The target was an HTH hxlR-type domain-containing protein from a Thermoprotei archaeon.

Target sequence: MKREFWRALRVAEPFTASYIYEILLEISKGPKRFVDLKEACPNEKTRSKRLKELLRKQLIKAVVLEDPFNRPRIFYVLTEKGDRVLSALRKLREVCVEKG

Starting nanobody, numbered sequentially along the chain: EVQLVESGGGLVQPGGSLRLSCVGSGRGYSEYDMGWYRQAPGQEPEFLARITTYGKIAYADSVKGRFTISRDLAKSTVYLQMDYLKPEDTAVYYCNAANLAREKTAWGQGTQVTVSS

Co-folded model of the target and the binder:
């Protein structure tokens, strides 16, 4: 129990899991479809798993919006919690990589 | 209901510039985030740029540094300045308005941009 607490104080998954930051960053640019996230997370099984995890944690939500041809599509958008988590991850990443 | 009309598309040589305009109308227009997408033949629509109601701007990596989005709320108009155009920028460009809290969108009719010698 105490060791789990200390692991939790370290930057740990799922917030630092592969592609989580990149996916959140792309979704922060506006609503994104599954295919729009290919550059952030090329492997479709991994992308699907990460999106399900982000949905379950309420960092993103799925909305149905029309595309330019009036076709309903599923778009992912950041929640307020998702935006705050992304901001925290960005600051953490800046500290971890900025070392001179 | 928000309605959008794009203009400014056309034929331009590689390395050239174009400025697209999107005039919006309708109740609640100022509450919509605005954006630009494009669709090349045989491709899905591609996000390019977005500006929120409070002025936050984002770009797709593919156009960052070459395209600039701006918004004039007094004129209910959003612009896309496109510089250093390449043949791969050839597409139909669409203006988008989105109110994500209400899950509402509106799209313009599209304006053709062709970059060719």
């Amino acid at each position: 129990m105490k060791r789990e607490f200390w692991r939790a104080l370290r930057v740990a998954e799922p917030f630092t899991a592969s592609y989580i930051y990149e996916i959140l960053l792309e979704i922060s640019k506006g609503p994104k479809r599954f295919v729009d996230l290919k550059e952030a997370c090329p492997n479709e099984k991994t992308r699907s798993k990460r999106l399900k995890e982000l949905l379950r944690k309420q960092l993103i939500k799925a909305v149905v919006l029309e595309d330019p041809f009036n076709r309903p599509r599923i778009f992912y958008v950041l929640t307020e919690k998702g935006d705050r988590v992304l901001s925290a991850l960005r600051k953490l990443r800046e500290v971890c990589v900025e070392k001179g | 209901e928000v309605q959008l009309v794009e203009s400014g598309g056309g034929l331009v040589q590689p390395g050239g510039s174009l400025r697209l305009s999107c005039v919006g109308s309708g109740r609640g227009y100022s509450e919509y985030d605005m954006g630009w997408y494009r669709q090349a033949p045989g491709q899905e629509p591609e996000f390019l740029a977005r500006i929120t109601t409070y002025g936050k701007i984002a770009y797709a990596d593919s156009v960052k540094g070459r395209f600039t989005i701006s918004r004039d709320l007094a004129k209910s108009t959003v612009y896309l300045q496109m510089d250093y155009l390449k043949p791969e920028d050839t597409a139909v460009y669409y203006c988008n308005a989105a109110n994500l809290a209400r899950e509402k969108t509106a799209w313009g009719q599209g304006t053709q941009v062709t970059v060719s010698s």

All structures and binding effects described here came from computational prediction, and none was measured.

## Candidate 1: Y59→I

Binder residue Y59, in CDR2, only grazed target K29. Once Y59→I was in the sequence, predicted affinity was far lower than for the starting design. No reliable binding pose emerged. So slight a contact hardly explained the loss, suggesting that tyrosine might support the binder's own structure.

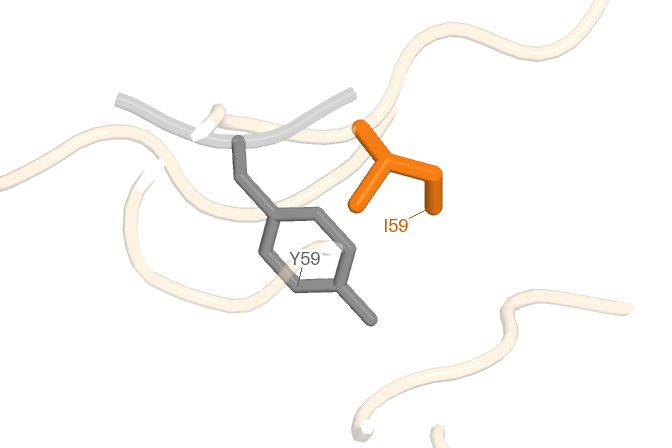
Y59→I is shown with the old side chain gray and the new one orange; target residues, blue in the close-ups, were too distant to draw here. Here and below, any dashes link polar atoms that lie close in one sampled model; some don't hold up in repeat predictions, and the text doesn't count them.

## Candidate 2: Y59→M

Flexible methionine replaced the same tyrosine at the edge of target K29. Carrying Y59→M, the binder was predicted to bind far worse than the parent sequence, the best design so far. It could not be placed with confidence. Methionine is unbranched, so isoleucine's branching was probably not the whole problem.

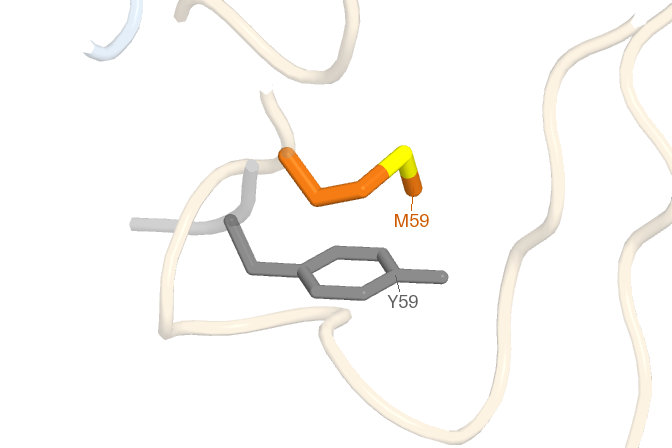
Y59→M is shown with no target residue near enough to draw.

## Candidate 3: R50→K + Y59→W + E103→Y

In CDR2, R50 lay against target G30 and P31 and Y59 brushed target K29, while E103 in CDR3 rested on target V63. The binding outlook for R50→K + Y59→W + E103→Y was likely strongly negative. No dependable complex was modelled, and the loss could not be assigned to any one mutation.

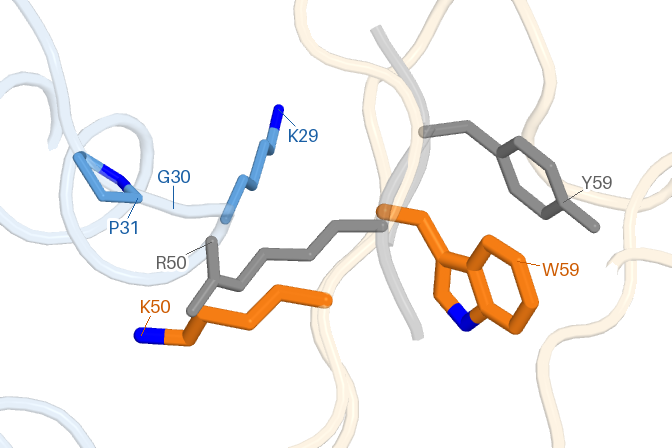
R50→K and Y59→W are shown with target K29, G30 and P31.

## Candidate 4: E103→S

This mutation shortened the CDR3 glutamate that rested on target V63. When it came to E103→S, predicted binding got worse. Serine only skimmed target V63, V64 and L65, probably because it lacked the methylene groups with which glutamate reached the nonpolar valine.

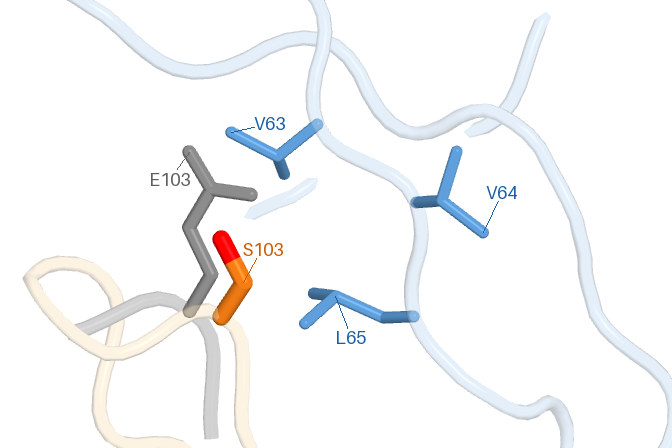
E103→S is shown with target V63, V64 and L65.

## Candidate 5: R50→Y + L100→Y + K104→I

Binder R50 contacted target G30 and P31. In CDR3, L100 sat against target P31 and V77, and K104 grazed target L65. According to the prediction, R50→Y + L100→Y + K104→I made the binder much worse at holding the target. No credible pose remained. Two new rings might have crowded target P31, but their effects were not separated.

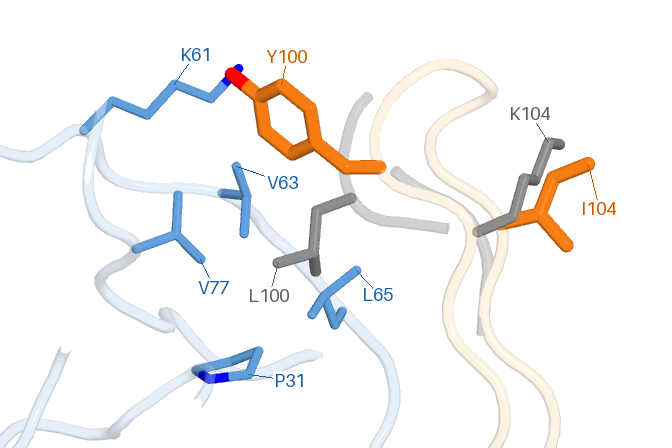
L100→Y and K104→I are overlaid on the parent's pose near target P31, V63, L65 and V77.

## Candidate 6: R50→K + Y59→F + L100→V

Three conservative mutations altered binder residues facing target G30 and P31 (R50), K29 (Y59), and P31 and V77 (L100). Once R50→K + Y59→F + L100→V was in the sequence, computed affinity was far lower. The binder's placement became uncertain. Preserving chemical class was apparently insufficient at one or more of these positions.

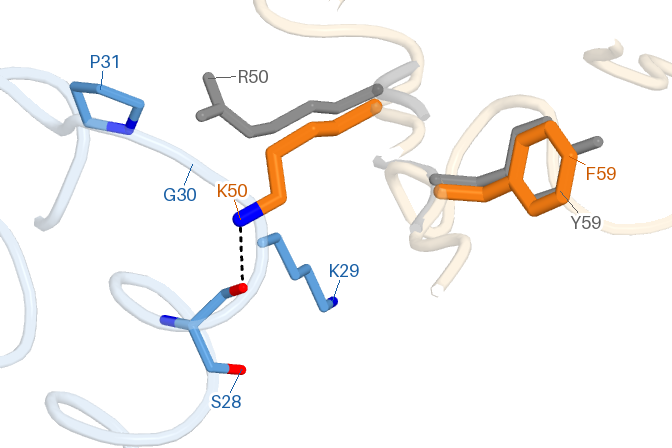
R50→K and Y59→F are shown with target S28, K29, G30 and P31.

## Candidate 7: Y59→A

Alanine removed the binder ring that lightly touched target K29. Carrying Y59→A, the binder was expected to bind far worse than the parent sequence. Again there was no trustworthy pose. Small, branched and flexible replacements had now fared alike, consistent with a structural role for tyrosine.

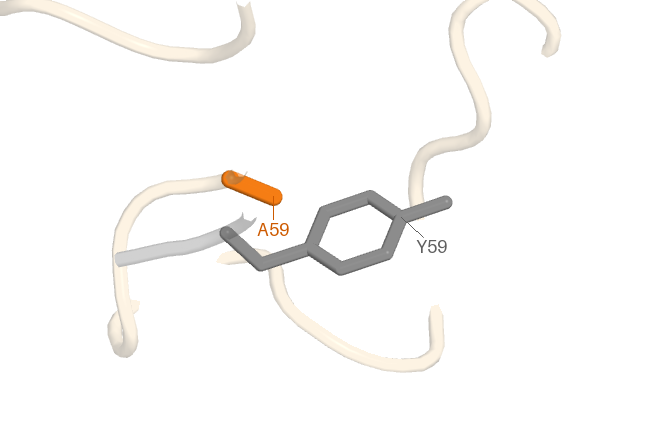
Y59→A is shown with no target residue within drawing range.

## Candidate 8: K104→Y

An aromatic ring replaced the CDR3 lysine that grazed target L65. The predicted binding outlook for K104→Y was strongly negative. No convincing bound arrangement was found. Lysine's marginal contact did not explain this, although the bulky ring might have disturbed the loop.

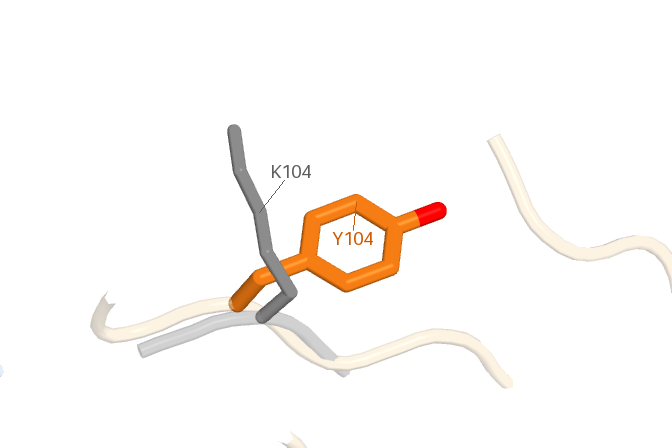
K104→Y is shown with no target residue close enough to include.

## Candidate 9: T105→N

In CDR3, T105 leaned on target L65. When it came to T105→N, modelled binding got better. Asparagine kept that contact, also lay against target E66, and hydrogen-bonded to its backbone. The amide probably reached a polar group on the target strand that threonine could not. This candidate became the parent sequence.

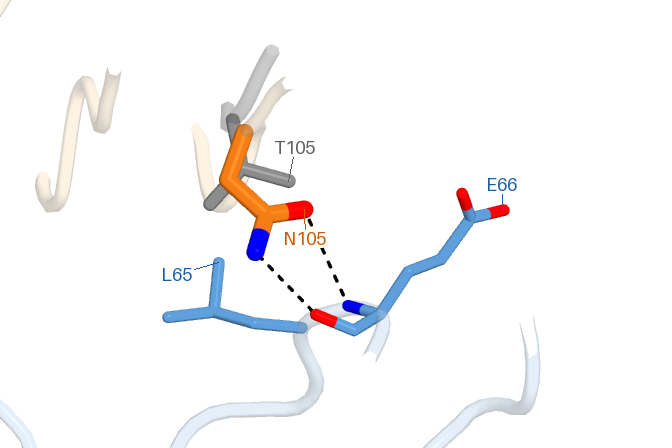
T105→N is shown with target L65 and E66.

## Candidate 10: A58→Q

The small CDR2 residue A58 sat against target K29. According to the prediction, A58→Q made the binder much worse at holding the target. Glutamine still touched K29, but binder framework residue F47 lost its contact with target K32. The longer side chain may have prevented a close fit in this region.

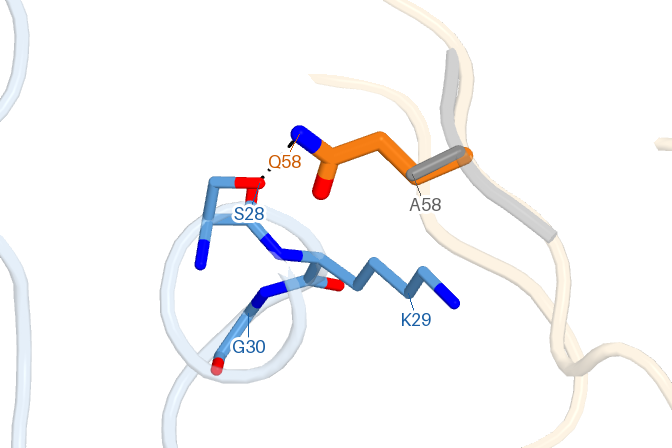
A58→Q is shown with target S28, K29 and G30.

## Candidate 11: Y54→D

Y54, in CDR2, had no persistent contact with the target. Once Y54→D was in the sequence, predicted affinity was about unchanged. Aspartate found no regular partner either, which probably explained why so large a chemical change was tolerated. The mutation was not kept.

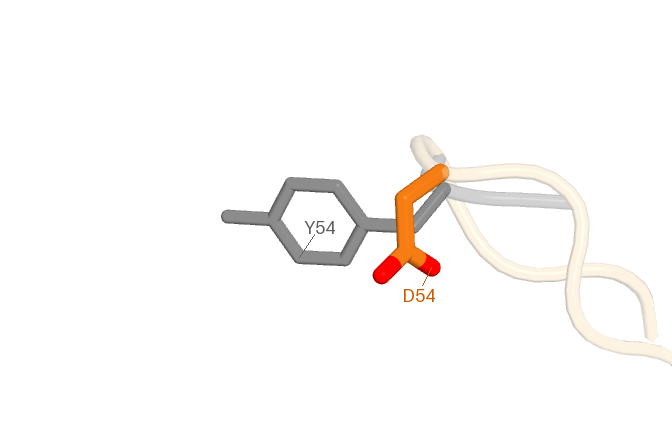
Y54→D is shown with no target residue near enough to draw.

## Candidate 12: R50→H + L100→Q + N105→Y

Binder R50 met target G30 and P31, binder L100 met P31 and V77, and binder N105 touched L65 and E66 while hydrogen-bonding to the E66 backbone. Carrying R50→H + L100→Q + N105→Y, the binder was predicted to bind far worse than the parent sequence. It had no reliable pose, and with three contact points altered together, the cause remained unresolved.

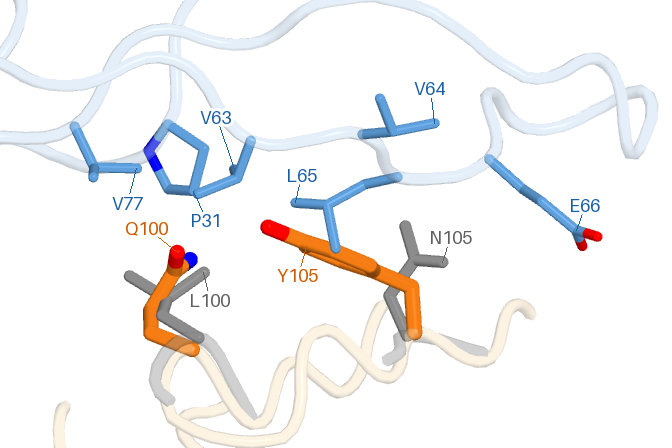
N105→Y and L100→Q are overlaid on the parent's pose near target P31, L65, E66 and V77.

## Candidate 13: M34→K + Y54→K + K104→I

Neither M34 in CDR1 nor Y54 in CDR2 consistently touched the target, and binder K104 only brushed target L65. The computed binding outlook for M34→K + Y54→K + K104→I was positive. The new lysines made no lasting target contacts and I104 still only brushed L65, so the contacts did not explain the gain. Altered charge or loop shape might have contributed, but no single mutation could be credited. K104→I had also appeared in candidate 5, a reminder that an unfavorable combination does not rule out each of its members. All three mutations joined N105 in the parent sequence.

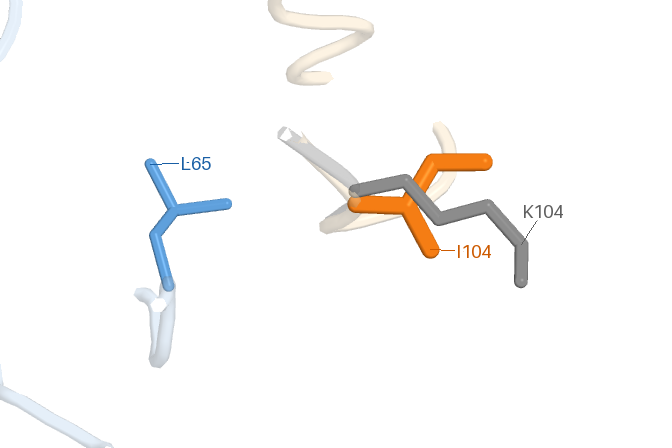
K104→I is shown with target L65.

## Candidate 14: K56→T + E103→R + N105→T

K56 in CDR2 skimmed target D83, and binder E103 rested on target V63. Binder N105 touched target L65 and hydrogen-bonded to the E66 backbone. When it came to K56→T + E103→R + N105→T, predicted binding got much worse. No dependable pose was obtained. The charge reversal and the removal of the amide were both plausible causes, which this combination could not distinguish.

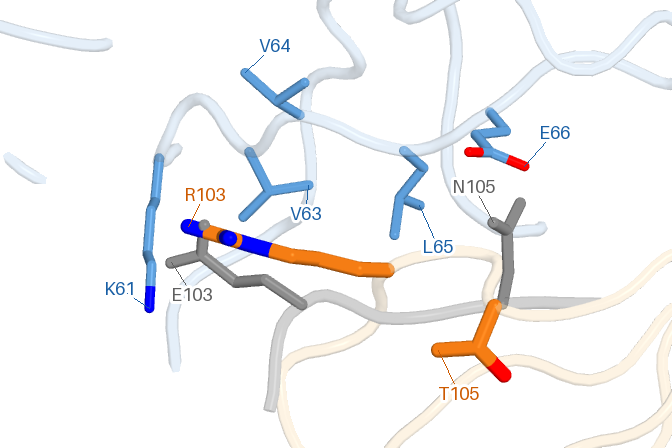
E103→R and N105→T are overlaid on the parent's pose near target K61, V63, V64, L65 and E66.

## Candidate 15: N105→T

This lone reversion removed the binder asparagine that engaged target L65 and the E66 backbone. According to the prediction, N105→T made the binder far worse at holding the target. It could no longer be placed confidently, supporting a role for the backbone hydrogen bond. Threonine had allowed a pose in the starting design, so its cost apparently depended on the surrounding sequence.

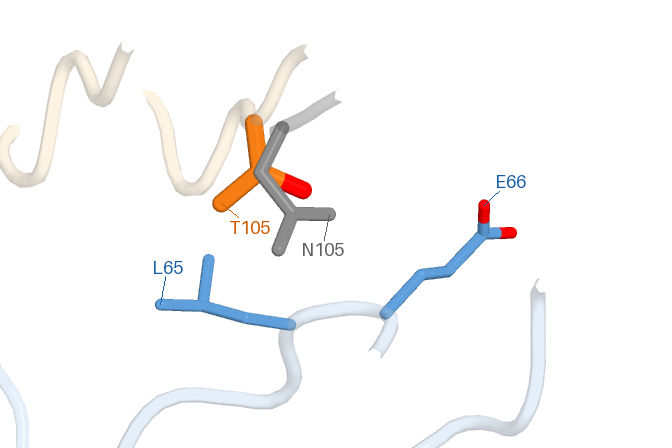
N105→T is shown with target L65 and E66.

## Candidate 16: K56→R + Y59→L + L100→F

Binder K56 and Y59 lightly touched target D83 and K29, respectively, while binder L100 sat against target P31 and V77. Once K56→R + Y59→L + L100→F was in the sequence, expected affinity was far lower.

R56 and L59 had no lasting target contacts, whereas F100 kept both partners and added target L65. Binder E44 gained a salt bridge to target R73, but binder F47 and R50 lost their respective contacts with target K29 and G30. The new interactions apparently did not compensate, though no single mutation could be blamed.

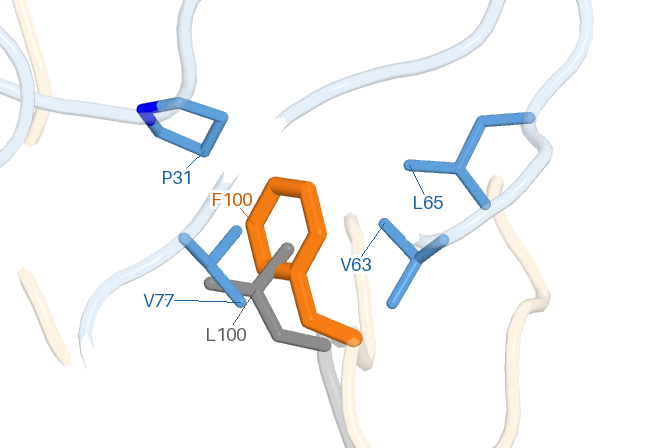
L100→F is shown with target P31, V63, L65 and V77.

## Candidate 17: K56→H

Histidine replaced the CDR2 lysine that skimmed target D83. Carrying K56→H, the binder was predicted to bind much like the parent sequence. H56 made no consistent target contact, and binder R50 lost its contact with target P31. The lysine therefore seemed to contribute little. The parent sequence was retained.

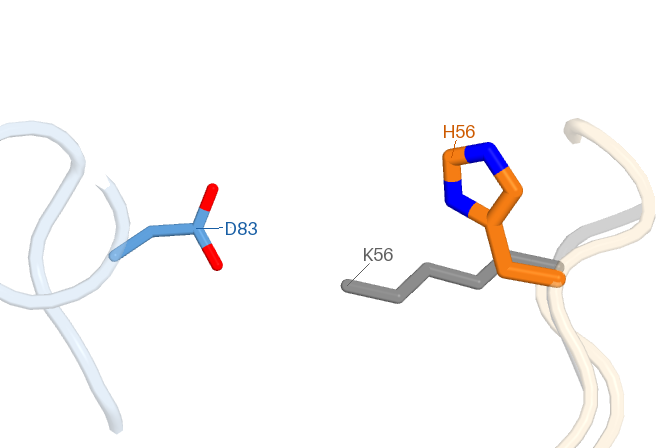
K56→H is shown with target D83.

## Candidate 18: E103→N

A shorter, neutral amide replaced the binder glutamate lying on target V63. The modelled binding outlook for E103→N was strongly negative. The binder adopted a different pose, with N103 against target V35. Together with the serine result, this suggested that glutamate's length, its charge or both helped to seat CDR3.

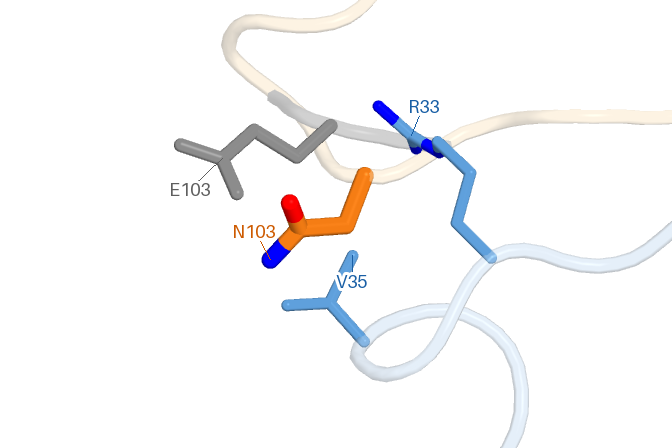
E103→N is shown with target R33 and V35, with the parent overlaid on the candidate's pose.

## Candidate 19: N105→R

A long, charged side chain replaced the binder asparagine that touched target L65 and hydrogen-bonded to the E66 backbone. When it came to N105→R, predicted binding got far worse. No credible pose emerged. Arginine can also donate hydrogen bonds, so the site probably favored asparagine's particular reach and geometry.

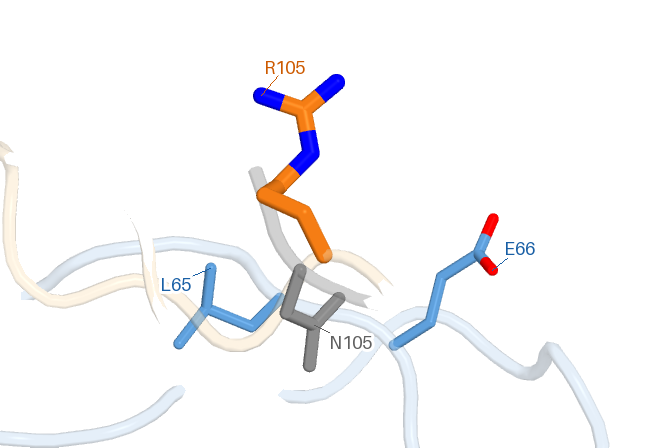
N105→R is overlaid on the parent's pose near target L65 and E66.

## The resulting design and the target's preferences

The best design was candidate 13, which carried M34→K + Y54→K + K104→I + T105→N. It was predicted to bind far better than the starting nanobody, although confidence in its modelled interface was only moderate.

Final sequence: EVQLVESGGGLVQPGGSLRLSCVGSGRGYSEYDKGWYRQAPGQEPEFLARITTKGKIAYADSVKGRFTISRDLAKSTVYLQMDYLKPEDTAVYYCNAANLAREINAWGQGTQVTVSS

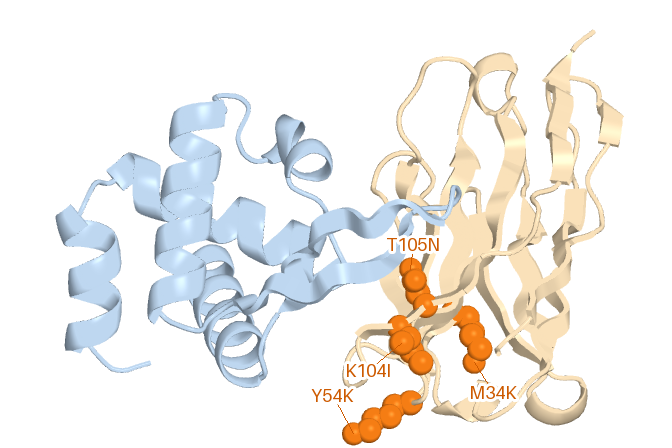
The whole final complex is shown with the target pale blue, the binder pale orange and the side chains that differ from the start as orange spheres.

The predictions favored a CDR3 fitted closely to the target strand from V63 to D67. The clearest preference was for a compact amide at binder position 105, where asparagine touched target L65 and hydrogen-bonded to the E66 backbone. Glutamate at position 103, against target V63, was preferred to shorter polar residues. Binder L100 offered a hydrophobic surface to target P31 and V77, and the long side chain of binder R50 lay on target G30 and P31. These last two were changed only in combinations, so the case for keeping them was less direct.

Beside target K29, the predictions favored a small residue at binder position 58 and tyrosine at 59, despite that tyrosine's slight contact.

The binder's framework carried much of the remaining interface. F47 lay against target K29 and K32, P45 and Y94 against target P68, and Q39 against target F69. W107 rested on target D67 and P68 and hydrogen-bonded to the backbone of E66 and D67. The acidic binder residues E44 and D61 formed salt bridges with target R33 and K29, respectively, although D61 also sat near the like charge of target E26. None of these framework positions was varied, so alternatives remained untested.

Binder positions 54 and 56 appeared tolerant of change, and lysines at 34 and 54 with isoleucine at 104 were favored as a set. The predictions argued against replacing Y59, enlarging A58 to glutamine, shortening E103, placing tyrosine at 104, or exchanging N105 for threonine or arginine.